# Editing a nanobody against LolD

The target is LolD, the ATP-binding protein of a bacterial lipoprotein-releasing system, here from the Terrabacteria group.

Target sequence: MKIVSCRNLVKIYQNSKVTTPVLSGINLSIEQGEFCGITGPSGSGKTTLLYTLSGLEPITDGELLLFEKNIKDYSAGEIADLRKFQIGFVFQFYNLIPNLTAFENIKLAQIIAKRDDDEQVLTALEMVEMAQFKDYFPNELSGGMQQRVAIARCLVNQPQVIFADEPTGNLDQKTGQEIMTIFQKLNRQGITIILVTHSEDNLRYCSRHIKLTDGKIIHDHKLEV

Starting nanobody (VHH): QVQLQESGGGLVQAGGSLRLSCAASGQLSDYEVIGWFRQAPGKEREFVALISWDGDATYYADSVQGRFTISRDNAETTVYLQMNSLKPEDTAVYYCAAFDFEAGVPFVLFAYWGQGTQVTVSS

In silico complex, binder last:
């Protein structure tokens, strides 16, 4: 099953004075179970590609299929439901609410999805090895532990795909390797991972490497993991 | 832009009841979570109750479970906290908060806080 595919995907940002092309004809298809690492220099369009493929930002031109359906055929409510139930997001900044514990931060994702299952929250915490810290607040957690909570938050609704934007960008090398190991374990359980990173070291966890330069894919090949 | 206004605080004897209201002005997305937090003197602000935008999902702090009920009036975009069996330990400034998320993603775009309403429970 193709999780996402696009043909001649174009993204342009435009205001009254300036037109800024960011993606200039992207062709790619990502299958269920892949672990894709997307790299490229600053300004290459890799974050924009992640957000357009996931439906967070609209495309300007071309064709985008999300779960084998053209994105233009989804209503806004249907896209939000996909992001709620089928798609997980992990960001460079953890975005945890400081007044809520780790458990409660994850519970928010259930509330948004209209779910109520404390055992699912505990399972998500176990998957990132944070069950013993469920009652800790973000200011009591290291950066790596906060990112583990953020990953658990995206897991609680059992997504088929995780889009991760620089998930190790704020972490030292050892802690970043621990986070990447978690993603690899999740991928081995069948979750598709689509990850943007500036660190070439993170590619050793990936099954596929996509490299962007100036809004175009210049490299796309399988990796041996 | 969202503004929150709490009301309903006051002085009550232990065992009594109060109902707090939080009126939201401005447009909230379908994916917002609204909640009540409280801050006792010398303590950090702590969670009390959360409710989804459509009112279908709620969650409570252990210390208030069974005594407090959060609810929402869909017609007026008002969130209520019914507080029963009040104890002196419930004395605090109660804050309404709204968390505006990117649609379908638990990534907080904005957090909005009211100015708070004082609840005092005498023994």
């Amino acid at each position: 099953m193709k999780i996402v595919s696009c043909r001649n995907l174009v993204k342009i940002y435009q205001n009254s004075k300036v037109t800024t092309p960011v993606l200039s004809g992207i062709n790619l298809s990502i299958e269920q179970g892949e672990f894709c690492g997307i790299t490229g220099p600053s300004g290459s369009g890799k974050t924009t590609l992640l957000y357009t493929l996931s439906g967070l930002e609209p495309i300007t031109d071309g064709e985008l299929l999300l779960f084998e359906k053209n994105i233009k055929d989804y209503s806004a409510g249907e896209i939000a439901d996909l992001r709620k139930f089928q798609i997980g997001f992990v960001f460079q900044f953890y975005n945890l609410i400081p007044n809520l514990t780790a458990f409660e931060n994850i519970k928010l994702a259930q509330i948004i999805a209209k779910r109520d299952d404390d055992e699912q929250v505990l399972t998500a915490l176990e998957m990132v090895e944070m069950a013993q810290f469920k009652d800790y607040f973000p200011n009591e957690l290291s950066g790596g532990m906060q990112q583990r909570v953020a990953i658990a938050r995206c897991l609680v609704n059992q997504p088929q795909v995780i889009f991760a934007d620089e998930p190790t960008g704020n972490l030292d090398q050892k802690t970043g390797q621990e986070i990447m190991t978690i993603f690899q374990k999740l991928n081995r359980q069948g979750i598709t991972i689509i990850l943007v990173t500036h660190s070439e070291d993170n590619l050793r966890y990936c099954s596929r490497h996509i490299k962007l330069t100036d809004g175009k894919i210049i490299h796309d090949h399988k990796l041996e993991v | 832009q969202v503004q929150l206004q709490e009301s309903g605080g006051g002085l009550v004897q232990a065992g009594g009841s109060l109902r707090l209201s939080c009126a939201a002005s401005g447009q909230l997305s379908d994916y917002e979570v609204i909640g009540w937090f409280r801050q006792a003197p010398g303590k950090e602000r702590e969670f009390v109750a959360l409710i989804s935008w459509d009112g279908d999902a709620t969650y409570y702090a252990d210390s208030v479970q069974g005594r407090f009920t959060i609810s929402r009036d869909n017609a007026e975009t008002t969130v209520y906290l019914q507080m029963n069996s009040l104890k002196p330990e419930d004395t605090a400034v109660y804050y309404c908060a709204a968390f505006d998320f990117e649609a379908g993603v638990p990534f907080v775009l904005f957090a909005y806080w009211g100015q708070g309403t004082q609840v005092t429970v005498s023994s």

The site spans helices, strands and loops of LolD. It includes hydrophobic residues such as F91, I97, L108, I111 and I112, alongside charged ones such as K84, K114 and D118. Numbering is sequential along each chain, with no antibody scheme applied.

All structures and outcomes here are computed, and none has been confirmed by experiment. Each trial edits the reference, meaning the best design so far, and is compared with it. Edits are carried forward only where stated.

## Trial 1: G104E

What happens when the binder's CDR3 glycine 104 becomes glutamate?

Prediction: G104E is expected to help, and it joins the reference. The glycine only grazes target R83, and the glutamate only grazes target L56, so the contacts do not explain the gain.

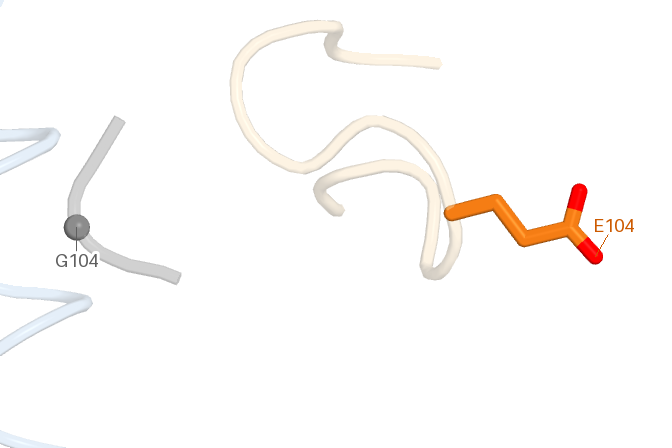
G104E with the old binder laid onto the new pose, the old side chain gray and the new one orange; target residues, blue in these close-ups, are too distant to be drawn here. Throughout, dashed lines are the polar contacts of just the one model drawn; the discussion ignores those that don't recur across predictions.

## Trial 2: L109I

How does the binder respond to isoleucine in place of CDR3 L109?

Prediction: L109I is predicted to weaken binding. Leucine rests against target L108 and I112, whereas isoleucine meets I97 and I112. Binder F99 also loses target L100, and binder D56 stops packing against target K114. Branching nearer the backbone may fit less well here.

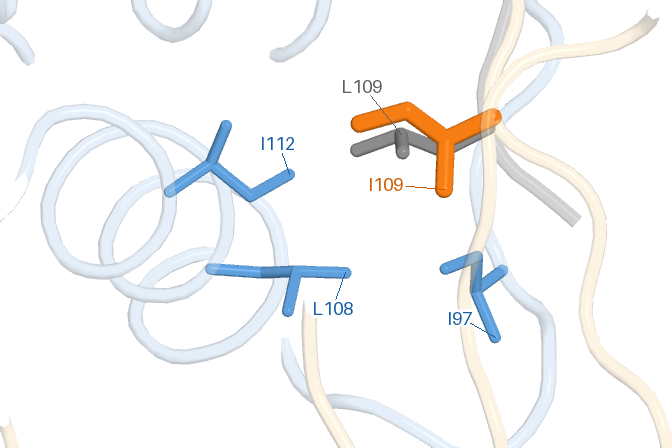
L109I with target I97, L108 and I112.

## Trial 3: E32Y, F101L and F107G

What follows from E32Y in CDR1 together with F101L and F107G in CDR3?

Prediction: Predicted binding is weaker, and the pose shifts. Binder Y32 lacks the glutamate's salt bridge to target K84, while binder L101 keeps target I112 and adds L108. Binder F107 nestles among target L56, R83, I87, F89 and F91, but glycine merely brushes N95. The edits' separate shares are unclear.

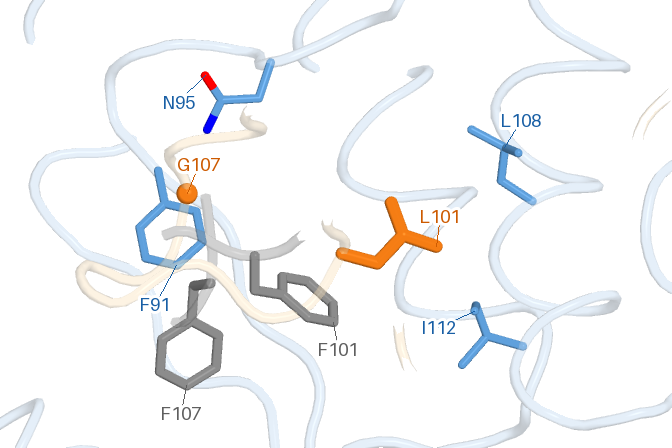
F107G and F101L with target F91, N95, L108 and I112, the old binder laid onto the new pose.

## Trial 4: F107G

What does F107G do alone?

Prediction: This edit is expected to hurt. Glycine keeps only faint contact with target L56 and F91. Binder F101 leaves target I112 for R83 and K84, which apparently cannot make up for removing the ring from a largely hydrophobic pocket.

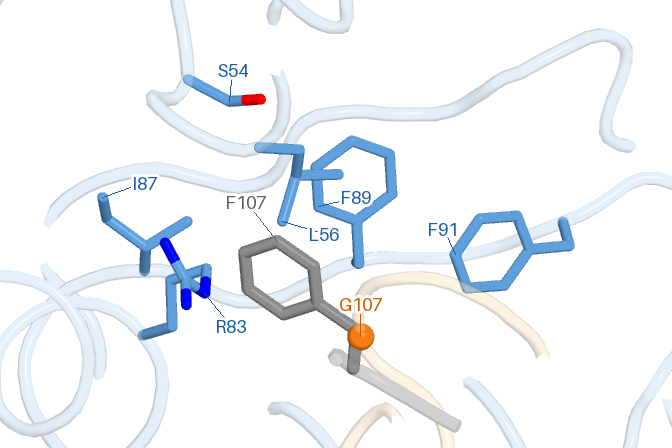
F107G with target L56, R83, I87, F89 and F91.

## Trial 5: D54N, A57M and Y59K

How does CDR2 fare with D54N, A57M and Y59K?

Prediction: The set is predicted to weaken binding greatly, and the pose is different. Binder N54 loses the aspartate's salt bridge to target K114, and binder M57 lies against target L100, E104, L108 and I111 instead of K114. Binder K59 trades the tyrosine's hydrogen bond to target D118 for a salt bridge to target E104. These new contacts seem a poor exchange, though no single edit can be blamed.

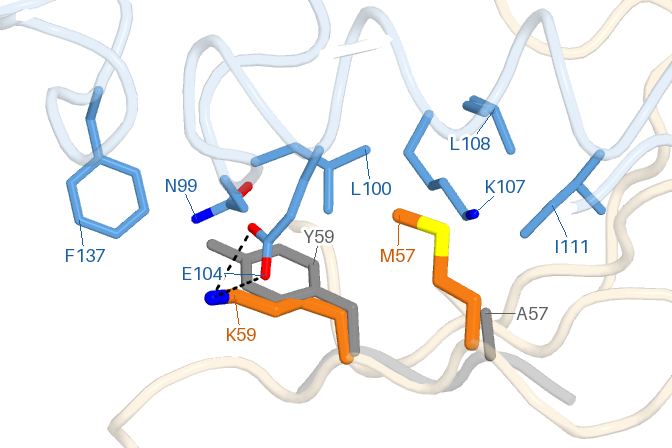
Y59K and A57M with target L100, E104, L108 and I111, the old binder laid onto the new pose.

## Trial 6: Y59L, V108S and A111W

What comes of combining Y59L in CDR2 with V108S and A111W in CDR3?

Prediction: Predicted binding is much weaker, with a shifted pose. Binder L59 keeps target K107 and I111 but cannot hydrogen-bond to D118. Binder S108 gives up the valine's packing on target F91 and hardly reaches N95. Binder W111 presses on target I97 more than alanine does, which seemingly fails to offset those losses.

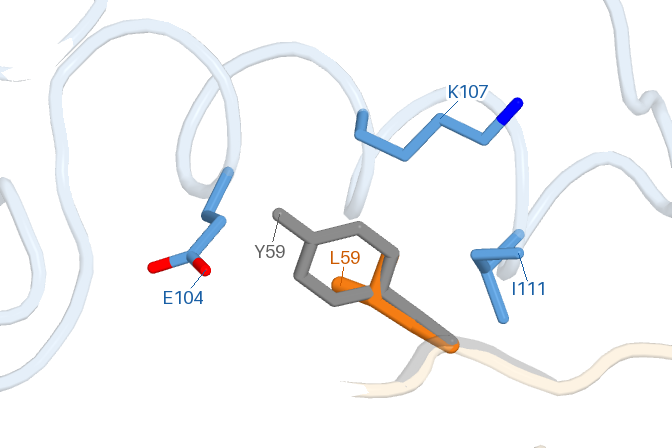
Y59L with target E104, K107 and I111, the old binder laid onto the new pose.

## Trial 7: V108I

What is the effect of replacing CDR3 V108 with isoleucine?

Prediction: V108I leaves predicted binding about the same, so the reference is unchanged. Both side chains sit against target F91 and N95, suggesting that the extra carbon fits but adds little.

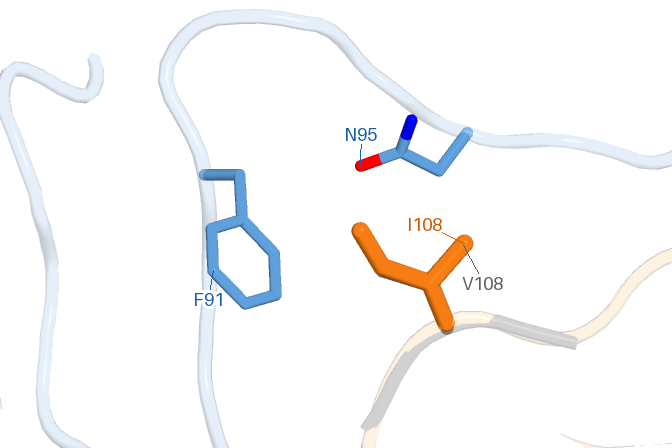
V108I with target F91 and N95.

## Trial 8: V33I, F101V and F107L

What if V33I in CDR1 accompanies F101V and F107L in CDR3?

Prediction: Together they are expected to hurt badly. Binder I33 keeps the valine's partners, target L108, I111 and I112. However, binder V101 loses target I112, and binder L107 retains only F91 from the target's pocket. The salt bridge from binder E32 to target K84 also goes. The smaller CDR3 side chains may leave gaps, although their effects are not separated.

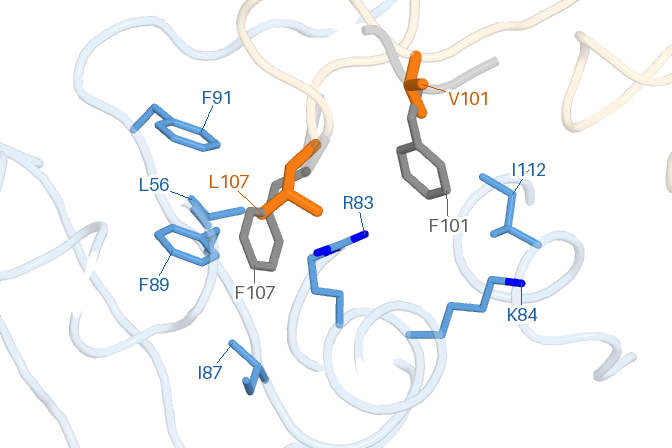
F107L and F101V with target L56, R83, F89, F91 and I112.

## Trial 9: F101N

How does asparagine compare with phenylalanine at CDR3 position 101?

Prediction: F101N is predicted to weaken binding sharply. The ring leans on target I112, while the small, polar asparagine finds no lasting partner. Binder E32 also loses its salt bridge to target K84, and binder V33 loses target I111, so the ring may help seat CDR1.

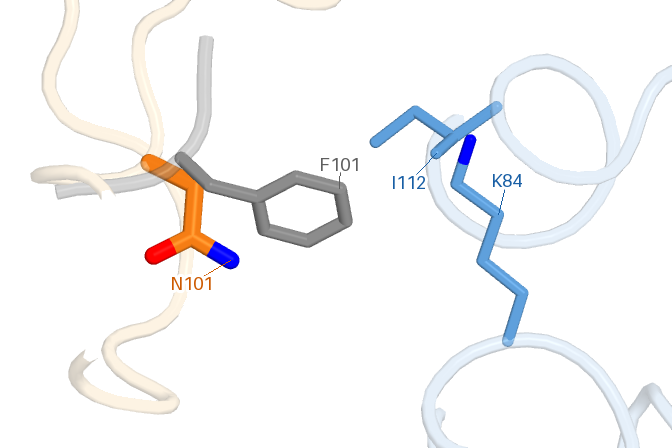
F101N with target K84 and I112.

## Trial 10: P106D, F107D and A111I

What do P106D, F107D and A111I do to CDR3?

Prediction: Predicted binding is far weaker, and the pose moves. Binder D106 loses the proline's packing on target L56 and R83 and its backbone hydrogen bond to R83. Binder D107 keeps only target F91 and lies near target D165, where like charges probably repel. Binder I111, like the alanine, just skims target I97.

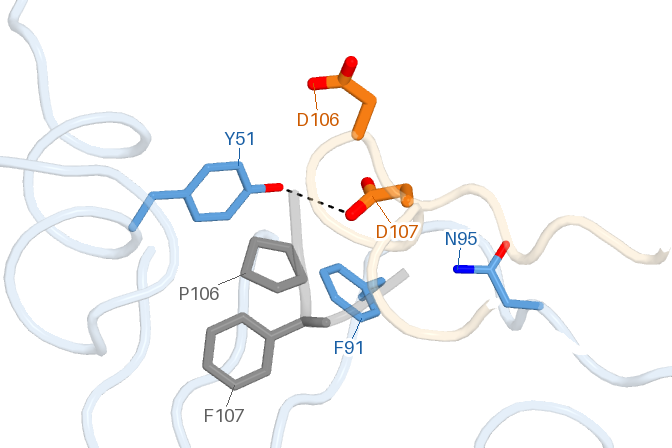
F107D and P106D with target Y51, F91 and N95, the old binder laid onto the new pose.

## Trial 11: Y59I

What changes with isoleucine in place of CDR2 Y59?

Prediction: Y59I is expected to hurt considerably. Isoleucine still meets target K107 and I111 and adds D116, but loses both the packing and the hydrogen bond with D118. The tyrosine's reach and hydroxyl probably matter, which fits the earlier trials at this position.

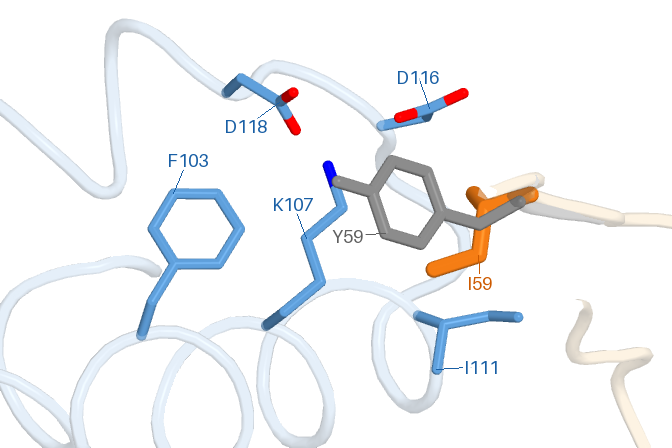
Y59I with target K107, I111, D116 and D118.

## Trial 12: V105Y

How does tyrosine fare at CDR3 position 105?

Prediction: With V105Y, predicted binding is weaker. Valine tucks against target L56 and F91, whereas tyrosine only brushes Y51 and L56. The larger ring may not fit the same space.

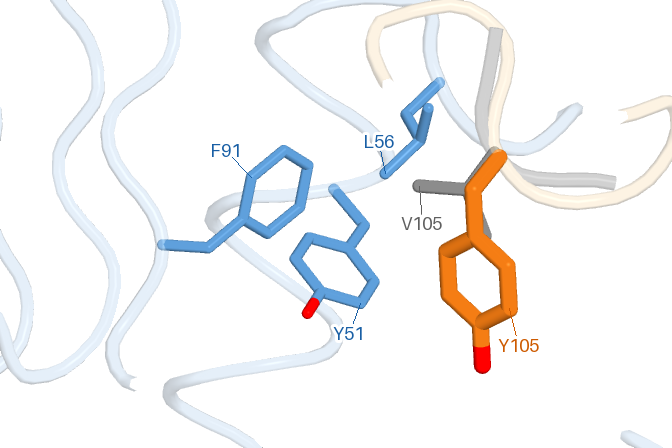
V105Y with target Y51, L56 and F91.

## Trial 13: E32D

What happens when CDR1 E32 becomes aspartate?

Prediction: E32D is predicted to weaken binding greatly. Aspartate keeps the negative charge and the contact with target I112, but the salt bridge to target K84 disappears, probably because the side chain is a carbon shorter. Some packing by CDR2 and CDR3 is lost too.

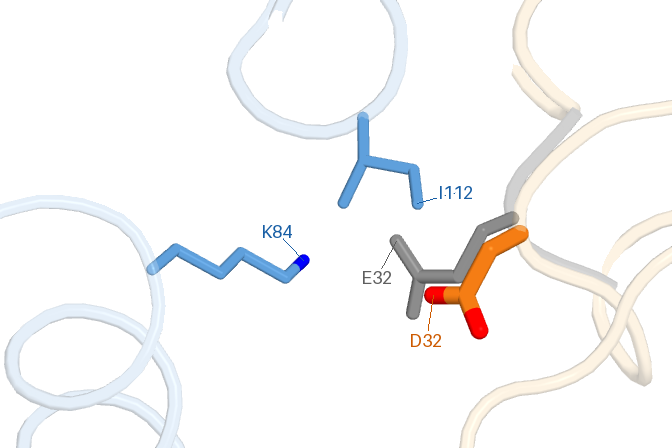
E32D with target K84 and I112.

## Trial 14: V33D, D56L and Y59H

What results from V33D in CDR1 with D56L and Y59H in CDR2?

Prediction: The combination is expected to hurt severely, and the modelled pose is too uncertain to show new contacts. In the reference, binder V33 lies against target L108, I111 and I112, binder D56 pairs with target K114, and binder Y59 bonds to target D118. Putting a charge against the hydrophobic patch is one plausible cause among several.

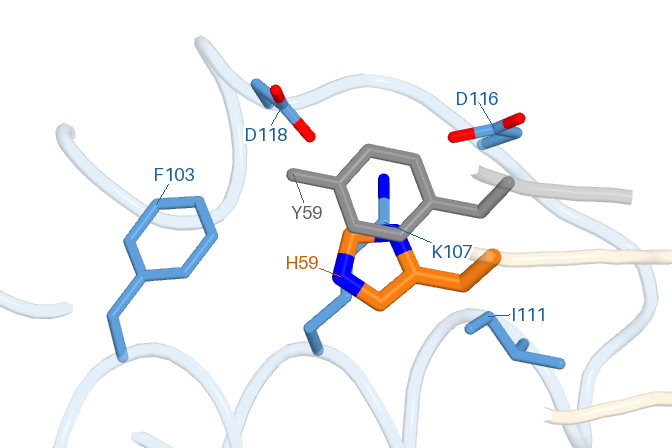
Y59H with target K107, I111, D116 and D118.

## Trial 15: D56R, F101N and L109I

What happens when D56R in CDR2 joins F101N and L109I in CDR3?

Prediction: These edits are predicted to weaken binding. Binder R56 loses the aspartate's salt bridge to target K114, as two positive side chains cannot pair that way. Here binder N101 does touch target I112, and binder I109 adds target I97 to L108 and I112. A new salt bridge from binder E102 to target R83 may help explain why the loss is smaller than with F101N alone.

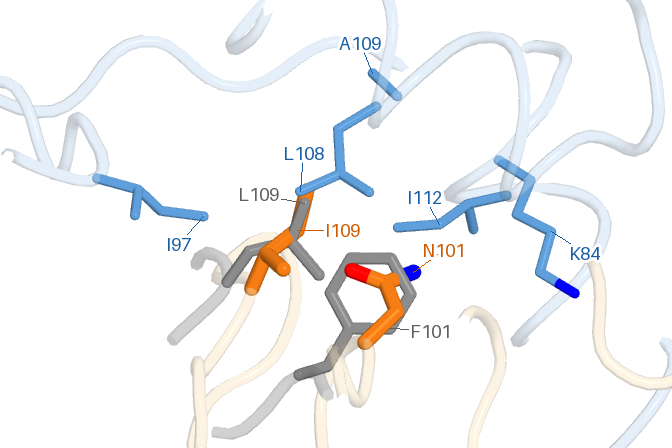
L109I and F101N with target I97, L108 and I112.

## Trial 16: A57I, D100R and V108I

What follows from A57I in CDR2 with D100R and V108I in CDR3?

Prediction: Predicted binding is stronger, and all three edits enter the reference. Where alanine meets only target K114, binder I57 also reaches I111, R115 and D116. Binder position 100 has no lasting target contact before or after, and binder I108 keeps target F91 and N95. The broader packing at 57 is a plausible source of the gain, despite a few contacts lost elsewhere, but neither A57I nor D100R is tested alone.

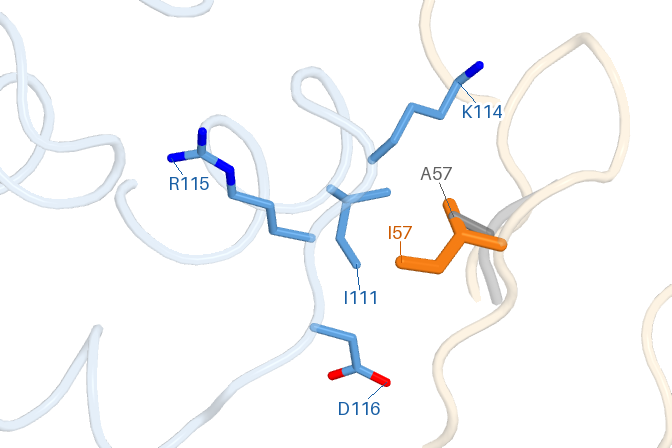
A57I with target I111, K114, R115 and D116.

## The final design

The best design carries A57I, D100R, G104E and V108I. Its modelled interface is confident, and its predicted binding is much stronger than that of the starting nanobody.

Final sequence: QVQLQESGGGLVQAGGSLRLSCAASGQLSDYEVIGWFRQAPGKEREFVALISWDGDITYYADSVQGRFTISRDNAETTVYLQMNSLKPEDTAVYYCAAFRFEAEVPFILFAYWGQGTQVTVSS

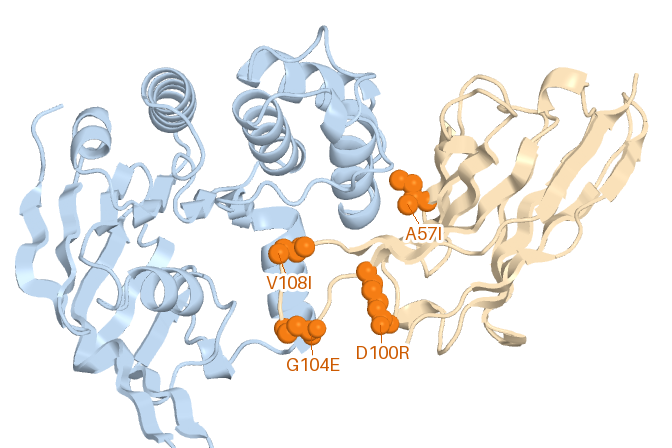
The final complex, with the target pale blue, the binder pale orange and the side chains that differ from the start as orange spheres.

## What LolD wants from a binder

The predictions favor hydrophobic side chains of the right shape in CDR3. Binder F107 fills the pocket around target L56, F89 and F91, while binder F101 and L109 cover target I112, helped by V33 from CDR1. Binder position 105 does better with valine than tyrosine, and 108 accepts valine or isoleucine.

Around this core, the predictions favor polar groups that reach their partners: binder E32 for target K84, and binder Y59 for target D118. Binder D54 and D56 complement target K114, and isoleucine at binder 57 packs broadly nearby, though these positions are only edited in combinations. Glutamate is favored over glycine at binder 104, for reasons the contacts do not reveal.

The predictions argue against shrinking the rings at binder 101 and 107, shortening E32, replacing Y59 or swapping L109 for isoleucine. Less directly, they also disfavor acidic side chains on the binder's hydrophobic face.